Client: My target is large ribosomal subunit protein uL16c, and I have an antibody Fv designed against it.

Target: MLSPKRTRFRKQHRGRMKGISYRGNRICFGRYALQALEPAWITSRQIEAGRRAMTRNARRGGKIWVRIFPDKPVTVRPAETRMGSGKGSPEYWVAVVKPGRILYEISGVAENIARRAVAIAASKMPIRTQFIISG

Starting design: VH: QVHLEESGGGLVKPGGSLRLSCVASGFTDDLVVYSWIRQAPGKGLEWLSYIFSDDSDSSNADSMKGRFTISRDNARSSLYLQVHSLRVEDTAVYYCARSNIEESPDPAALRHWGQGTLVTVSS VL: QSALTQPPSASGTPGQRVTISCSGSSSIINAKYLHWYQQLPGTAPKLLIYSDNSRPSGVPDRFSGSRSGTSASLAISGLRSEDEADYYCAARDSSDYTNVFGTGTKVTVL

How does it sit?

Consultant: Every structure and binding effect here is computed, not measured. Numbering is sequential along each chain, and residues without VH or VL belong to the target.

The Fv covers helical stretches at R45–N57 and R116–K124, plus the M125–R128 loop. VH L31, VH F52 and VH I101 gather around I120, while VL K32, VL R92 and VL Y97 hydrogen-bond to the target's backbone. Salt bridges join VH D57 to K124 and VL D52 to R128. Each trial is compared with the reference, the best design so far.

Client: Would VL N30E hurt how this binder sticks?

Consultant: Yes, it's predicted to hurt. The CDR-L1 asparagine only grazes P126, and the glutamate variant has no reliable pose, so the contacts leave the cause open.

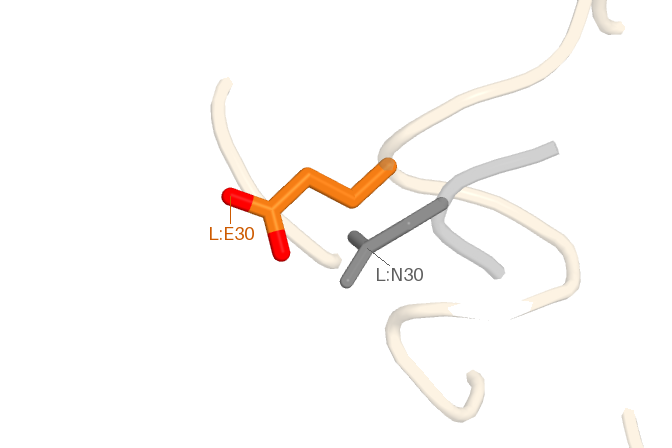
VL N30E, with no target residue near enough to draw; close-ups show old side chains gray, new ones orange and target residues blue. In every panel, a dashed line is a polar contact in that particular model; the text follows the consensus of the predictions, so the two can differ.

Client: Does VH D106N push affinity up or down?

Consultant: Down, by prediction. This CDR-H3 aspartate has no lasting target contact, yet replacing it makes the pose uncertain. Its charge may support the loop's shape.

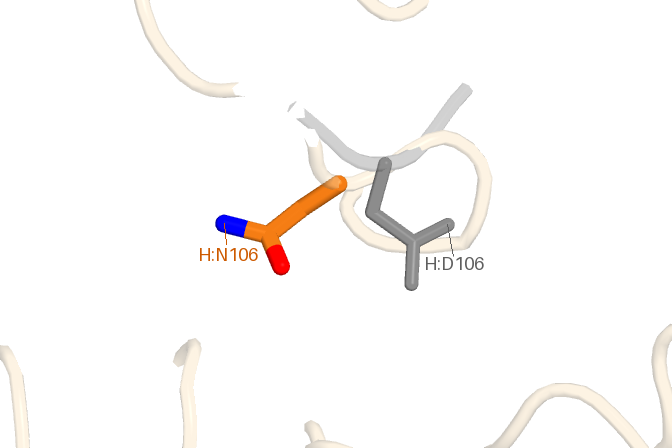
VH D106N, with no target residue close enough to show.

Client: Could VL S95E boost binding?

Consultant: No, predicted binding stays about level. Serine and glutamate alike just brush R45 from CDR-L3, and the new charge finds no salt bridge.

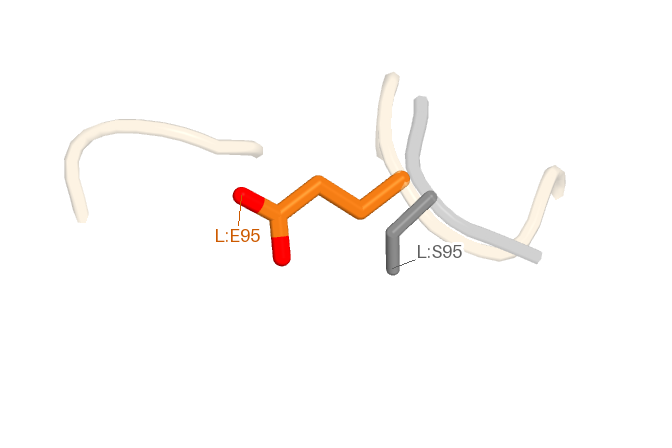
VL S95E, with no target residue within drawing range.

Client: Would VL Y33H weaken the grip?

Consultant: Yes, it's predicted to hurt badly. The CDR-L1 tyrosine lies against R128, and histidine yields no dependable pose. Its smaller ring may be a poorer platform for arginine.

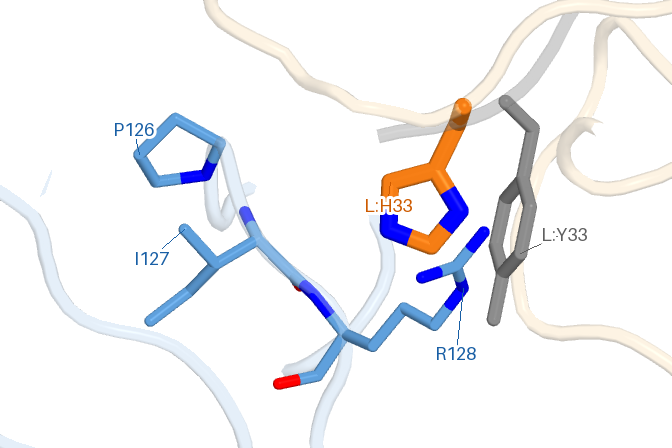
VL Y33H beside target P126, I127 and R128.

Client: I'd welcome your opinion on which way VH P107L moves affinity.

Consultant: Far down, in the prediction. The proline hardly reaches S123, but with leucine the placement becomes unclear. Proline's rigidity may hold CDR-H3 in shape.

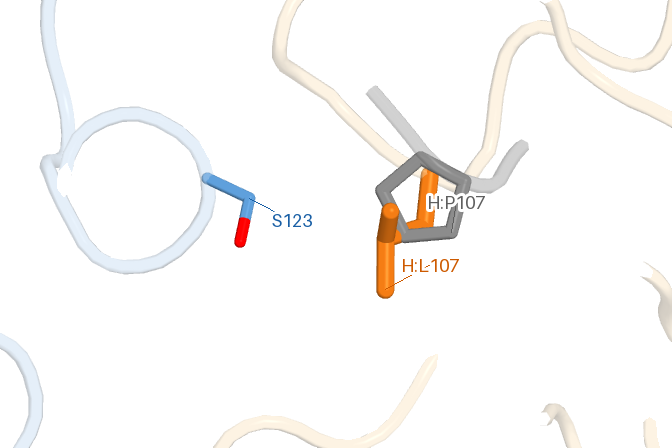
VH P107L near target S123.

Client: Could VL Y97N strengthen binding?

Consultant: No, it's expected to reduce it. This CDR-L3 tyrosine rests on A49 and K124 and hydrogen-bonds to the K124 backbone. Asparagine, which gives no settled pose, is probably too short to do both jobs.

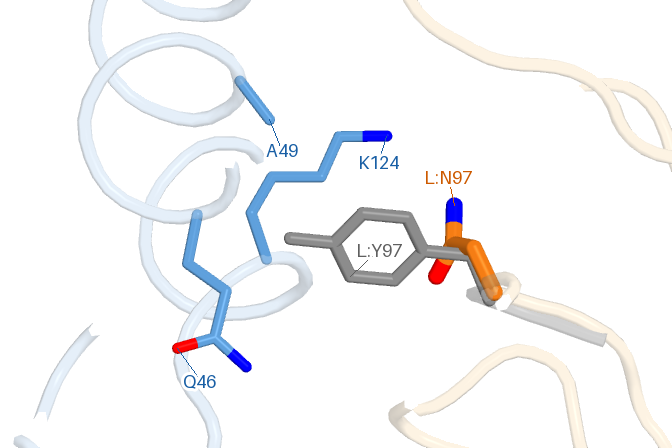
VL Y97N laid onto the earlier design's pose, with target Q46, A49 and K124.

Client: Would VH E102I hurt?

Consultant: No, it's predicted to help, and it becomes the reference. The CDR-H3 glutamate has no stable contact, whereas isoleucine packs against R116, although VL K32 loses its packing on R128. Arginine has a hydrocarbon stem as well as a charge, which may explain why a nonpolar neighbor suits it.

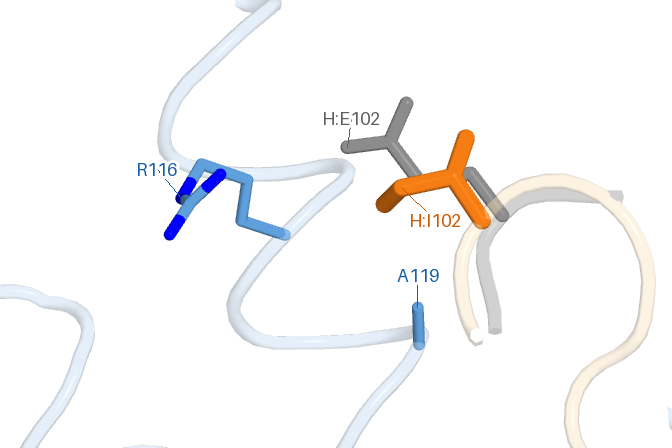
VH E102I with target R116 and A119.

Client: Does VL D96I send affinity up or down?

Consultant: Down, as modelled. The CDR-L3 aspartate only skims R45, and the isoleucine variant can't be placed reliably. A loose attraction to the arginine may be lost, but so faint a contact explains little.

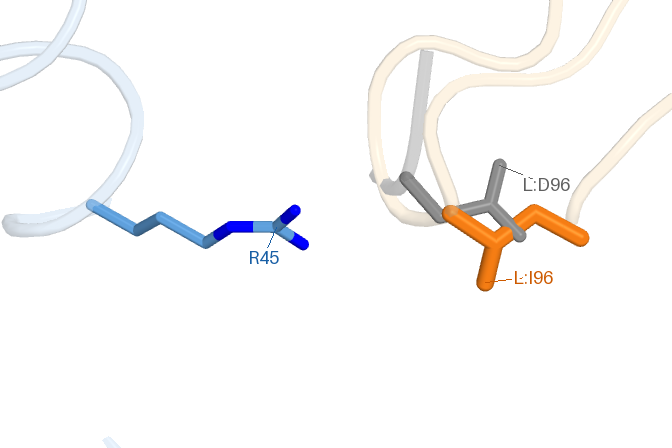
VL D96I overlaid on the earlier design's pose, near target R45.

Client: Could VL K32H improve binding?

Consultant: No, predicted binding falls sharply. From CDR-L1, the lysine hydrogen-bonds to the backbone of A122 and M125 while lying along P126 and I127. Histidine leaves the pose in doubt, probably lacking the reach and flexibility for that arrangement.

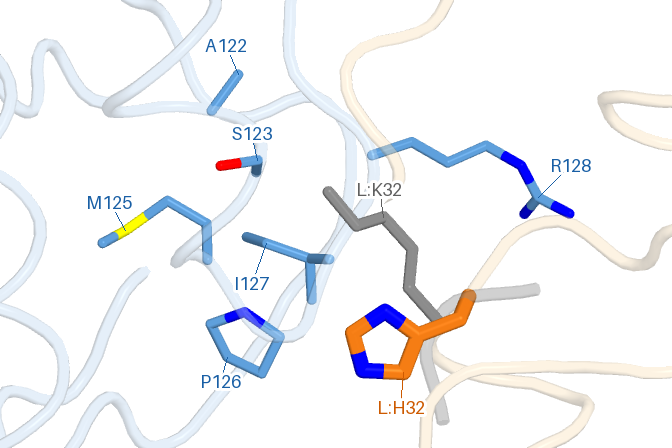
VL K32H among target A122, S123 and M125 through R128.

Client: Would VH I101T loosen the binder's hold?

Consultant: Yes, severely, the prediction says. In the reference this CDR-H3 isoleucine sits against A119, and threonine produces no trustworthy pose. A smaller, more polar side chain plausibly covers this hydrophobic patch less well.

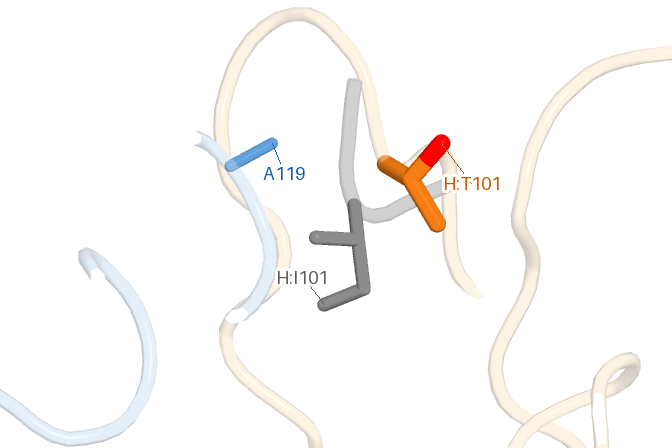
VH I101T superimposed on the earlier design's pose, beside target A119.

Client: Which way does VL Y33E take affinity?

Consultant: Steeply down, by prediction. Tyrosine's packing on R128 gives way to an uncertain pose, despite glutamate's complementary charge. Together with the histidine trial, this suggests that the broad aromatic ring is what counts.

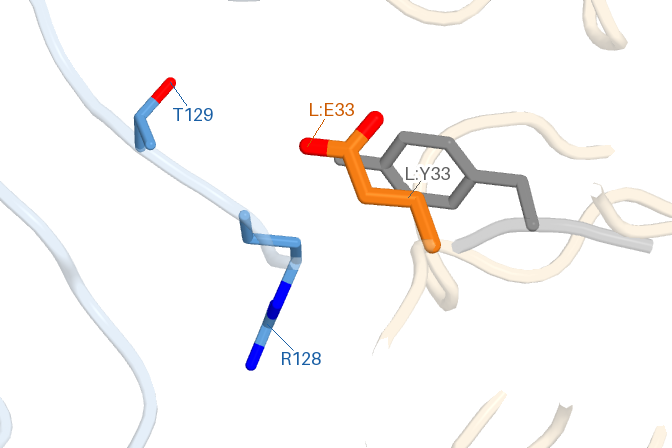
VL Y33E with target R128 and T129.

Client: Could VL R92K boost binding?

Consultant: No, a large drop is predicted. This CDR-L3 arginine sits near the similarly charged K124, and lysine keeps that charge but gives no convincing pose. Arginine's forked tip may matter, since the residue hydrogen-bonds to the S123 backbone in the starting design.

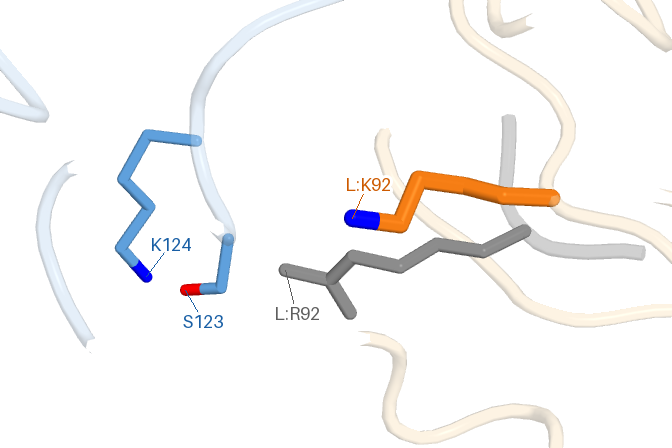
VL R92K placed on the earlier design's pose, with target S123 and K124.

Client: Would VL S95D hurt?

Consultant: Yes, it's expected to. The serine in the current reference makes a backbone hydrogen bond with R45, aspartate keeps it, and VH S56 gains one with R56. These contacts don't explain the decline, and charge alone is an unlikely cause, given the level result with glutamate.

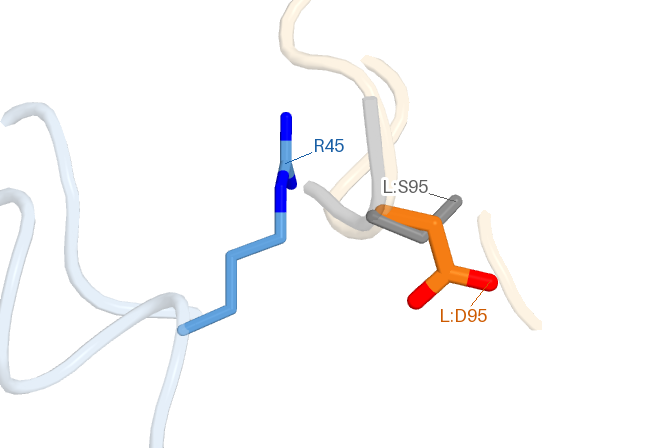
VL S95D next to target R45.

Client: What's your view on VH D57E: affinity up or down?

Consultant: Up, by a large predicted margin, making this the new reference. Both acids form a salt bridge from CDR-H2 to K124. With glutamate, VH S56 also hydrogen-bonds to K124, VH D54 packs against R56, and VH I101 meets S123. The extra methylene may let the surrounding loops settle better while preserving the bridge.

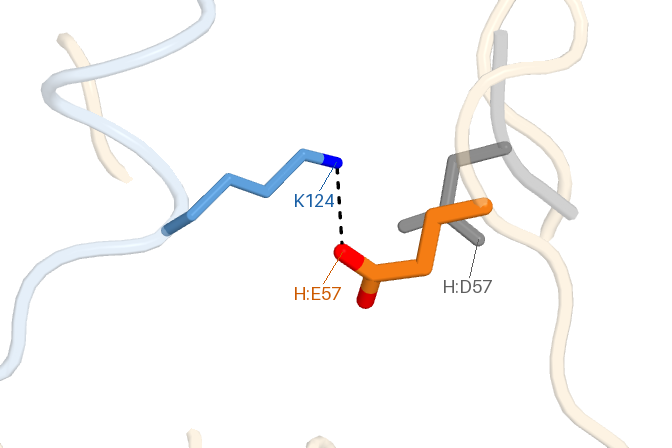
VH D57E with target K124.

Client: Could VH F52Y tighten binding?

Consultant: No, computed binding stays about level, so phenylalanine remains. Both CDR-H2 rings contact I120 and S123, and tyrosine adds packing on K124 and a hydrogen bond to S123. VH D54 also gains a backbone hydrogen bond with R56, and VH S56 touches A53. Perhaps the cost of taking the hydroxyl out of water offsets these gains.

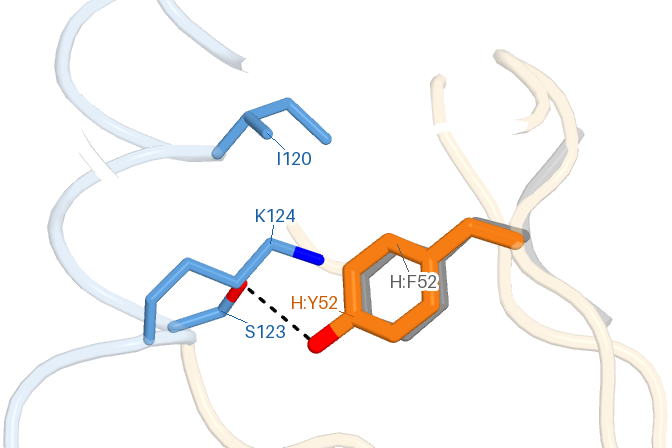
VH F52Y with target I120, S123 and K124.

Client: Would VL S94Y harm binding?

Consultant: No, it's predicted to help, and the reference now includes it. Tyrosine keeps this CDR-L3 position's backbone hydrogen bond with Q46 and extends its packing from P126 to K124 and M125. The ring likely covers surface that serine can't reach. VH D54 also picks up a backbone hydrogen bond with R56.

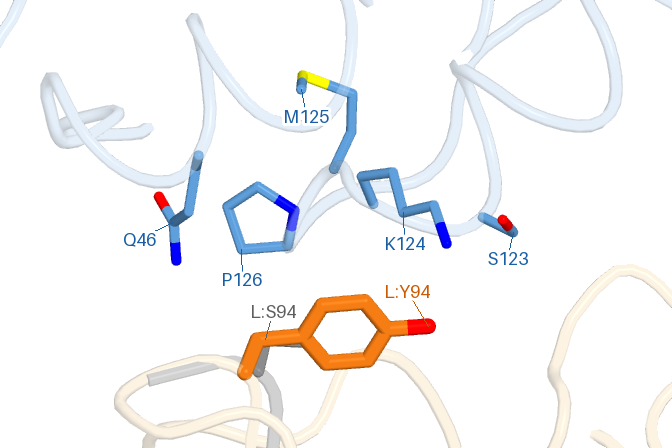
VL S94Y with target Q46 and S123 through P126.

Client: Does VH D54E move affinity up or down?

Consultant: Neither direction, the prediction suggests, so aspartate stays. It hydrogen-bonds with R56 and N57 from CDR-H2, whereas glutamate only grazes N57, R116 and I120. VH S56 loses its bond to K124, and VH I101 its packing on A119 and S123. VH D55 may compensate by settling on I120 and forming a salt bridge with K124.

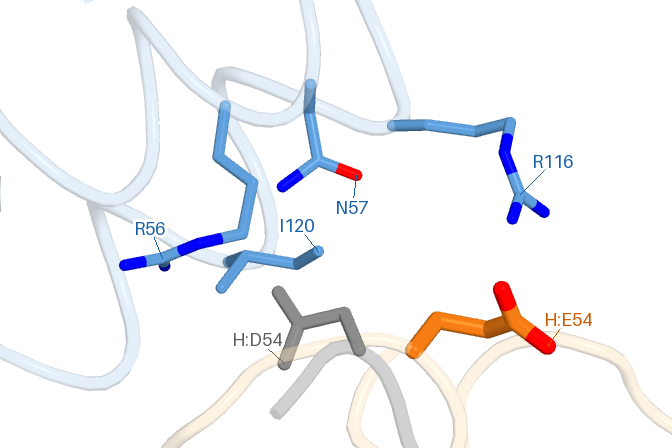
VH D54E with target R56, N57, R116 and I120.

Client: Which design comes out best overall?

Consultant: The one with the mutations VH E102I, VH D57E and VL S94Y. It has a confidently modelled interface and is predicted to bind far better than the start.

Final design: VH: QVHLEESGGGLVKPGGSLRLSCVASGFTDDLVVYSWIRQAPGKGLEWLSYIFSDDSESSNADSMKGRFTISRDNARSSLYLQVHSLRVEDTAVYYCARSNIIESPDPAALRHWGQGTLVTVSS VL: QSALTQPPSASGTPGQRVTISCSGSSSIINAKYLHWYQQLPGTAPKLLIYSDNSRPSGVPDRFSGSRSGTSASLAISGLRSEDEADYYCAARDYSDYTNVFGTGTKVTVL

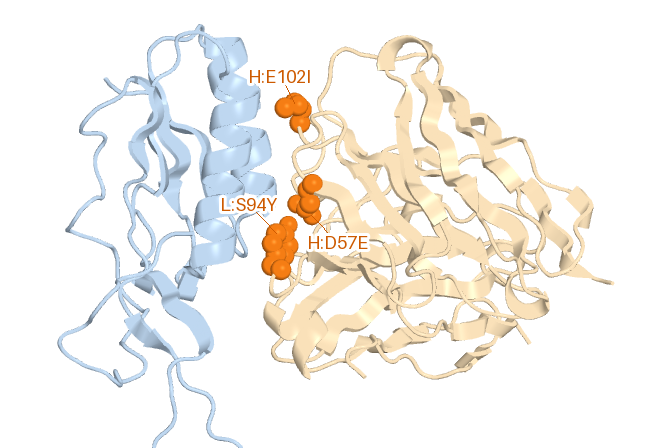
The whole final complex, with the target pale blue, the binder pale orange and side chains that differ from the start as orange spheres.

Client: So what does this target want from a binder?

Consultant: The predictions favor hydrophobic cover along the R116–S123 helix, from VH L31, isoleucines at VH 101 and 102, and either aromatic tested at VH 52. Around K124 they favor the longer acid at VH 57 and tyrosines at VL 94 and 97. They also favor VL K32 and VL R92 for hydrogen bonds to the target's backbone, and VL Y33 against R128, alongside the VL D52 salt bridge.

They argue against shrinking VL Y33, VL Y97 or VH I101, and against assuming that another basic residue can replace VL K32 or VL R92. VL N30, VL D96, VH D106 and VH P107 look best kept despite their scant contact. Finally, avoid adding acids simply because the site is positively charged: those introduced at VL 30, 33 and 95 bring no predicted gain, whereas well-placed packing and a longer partner for K124 do.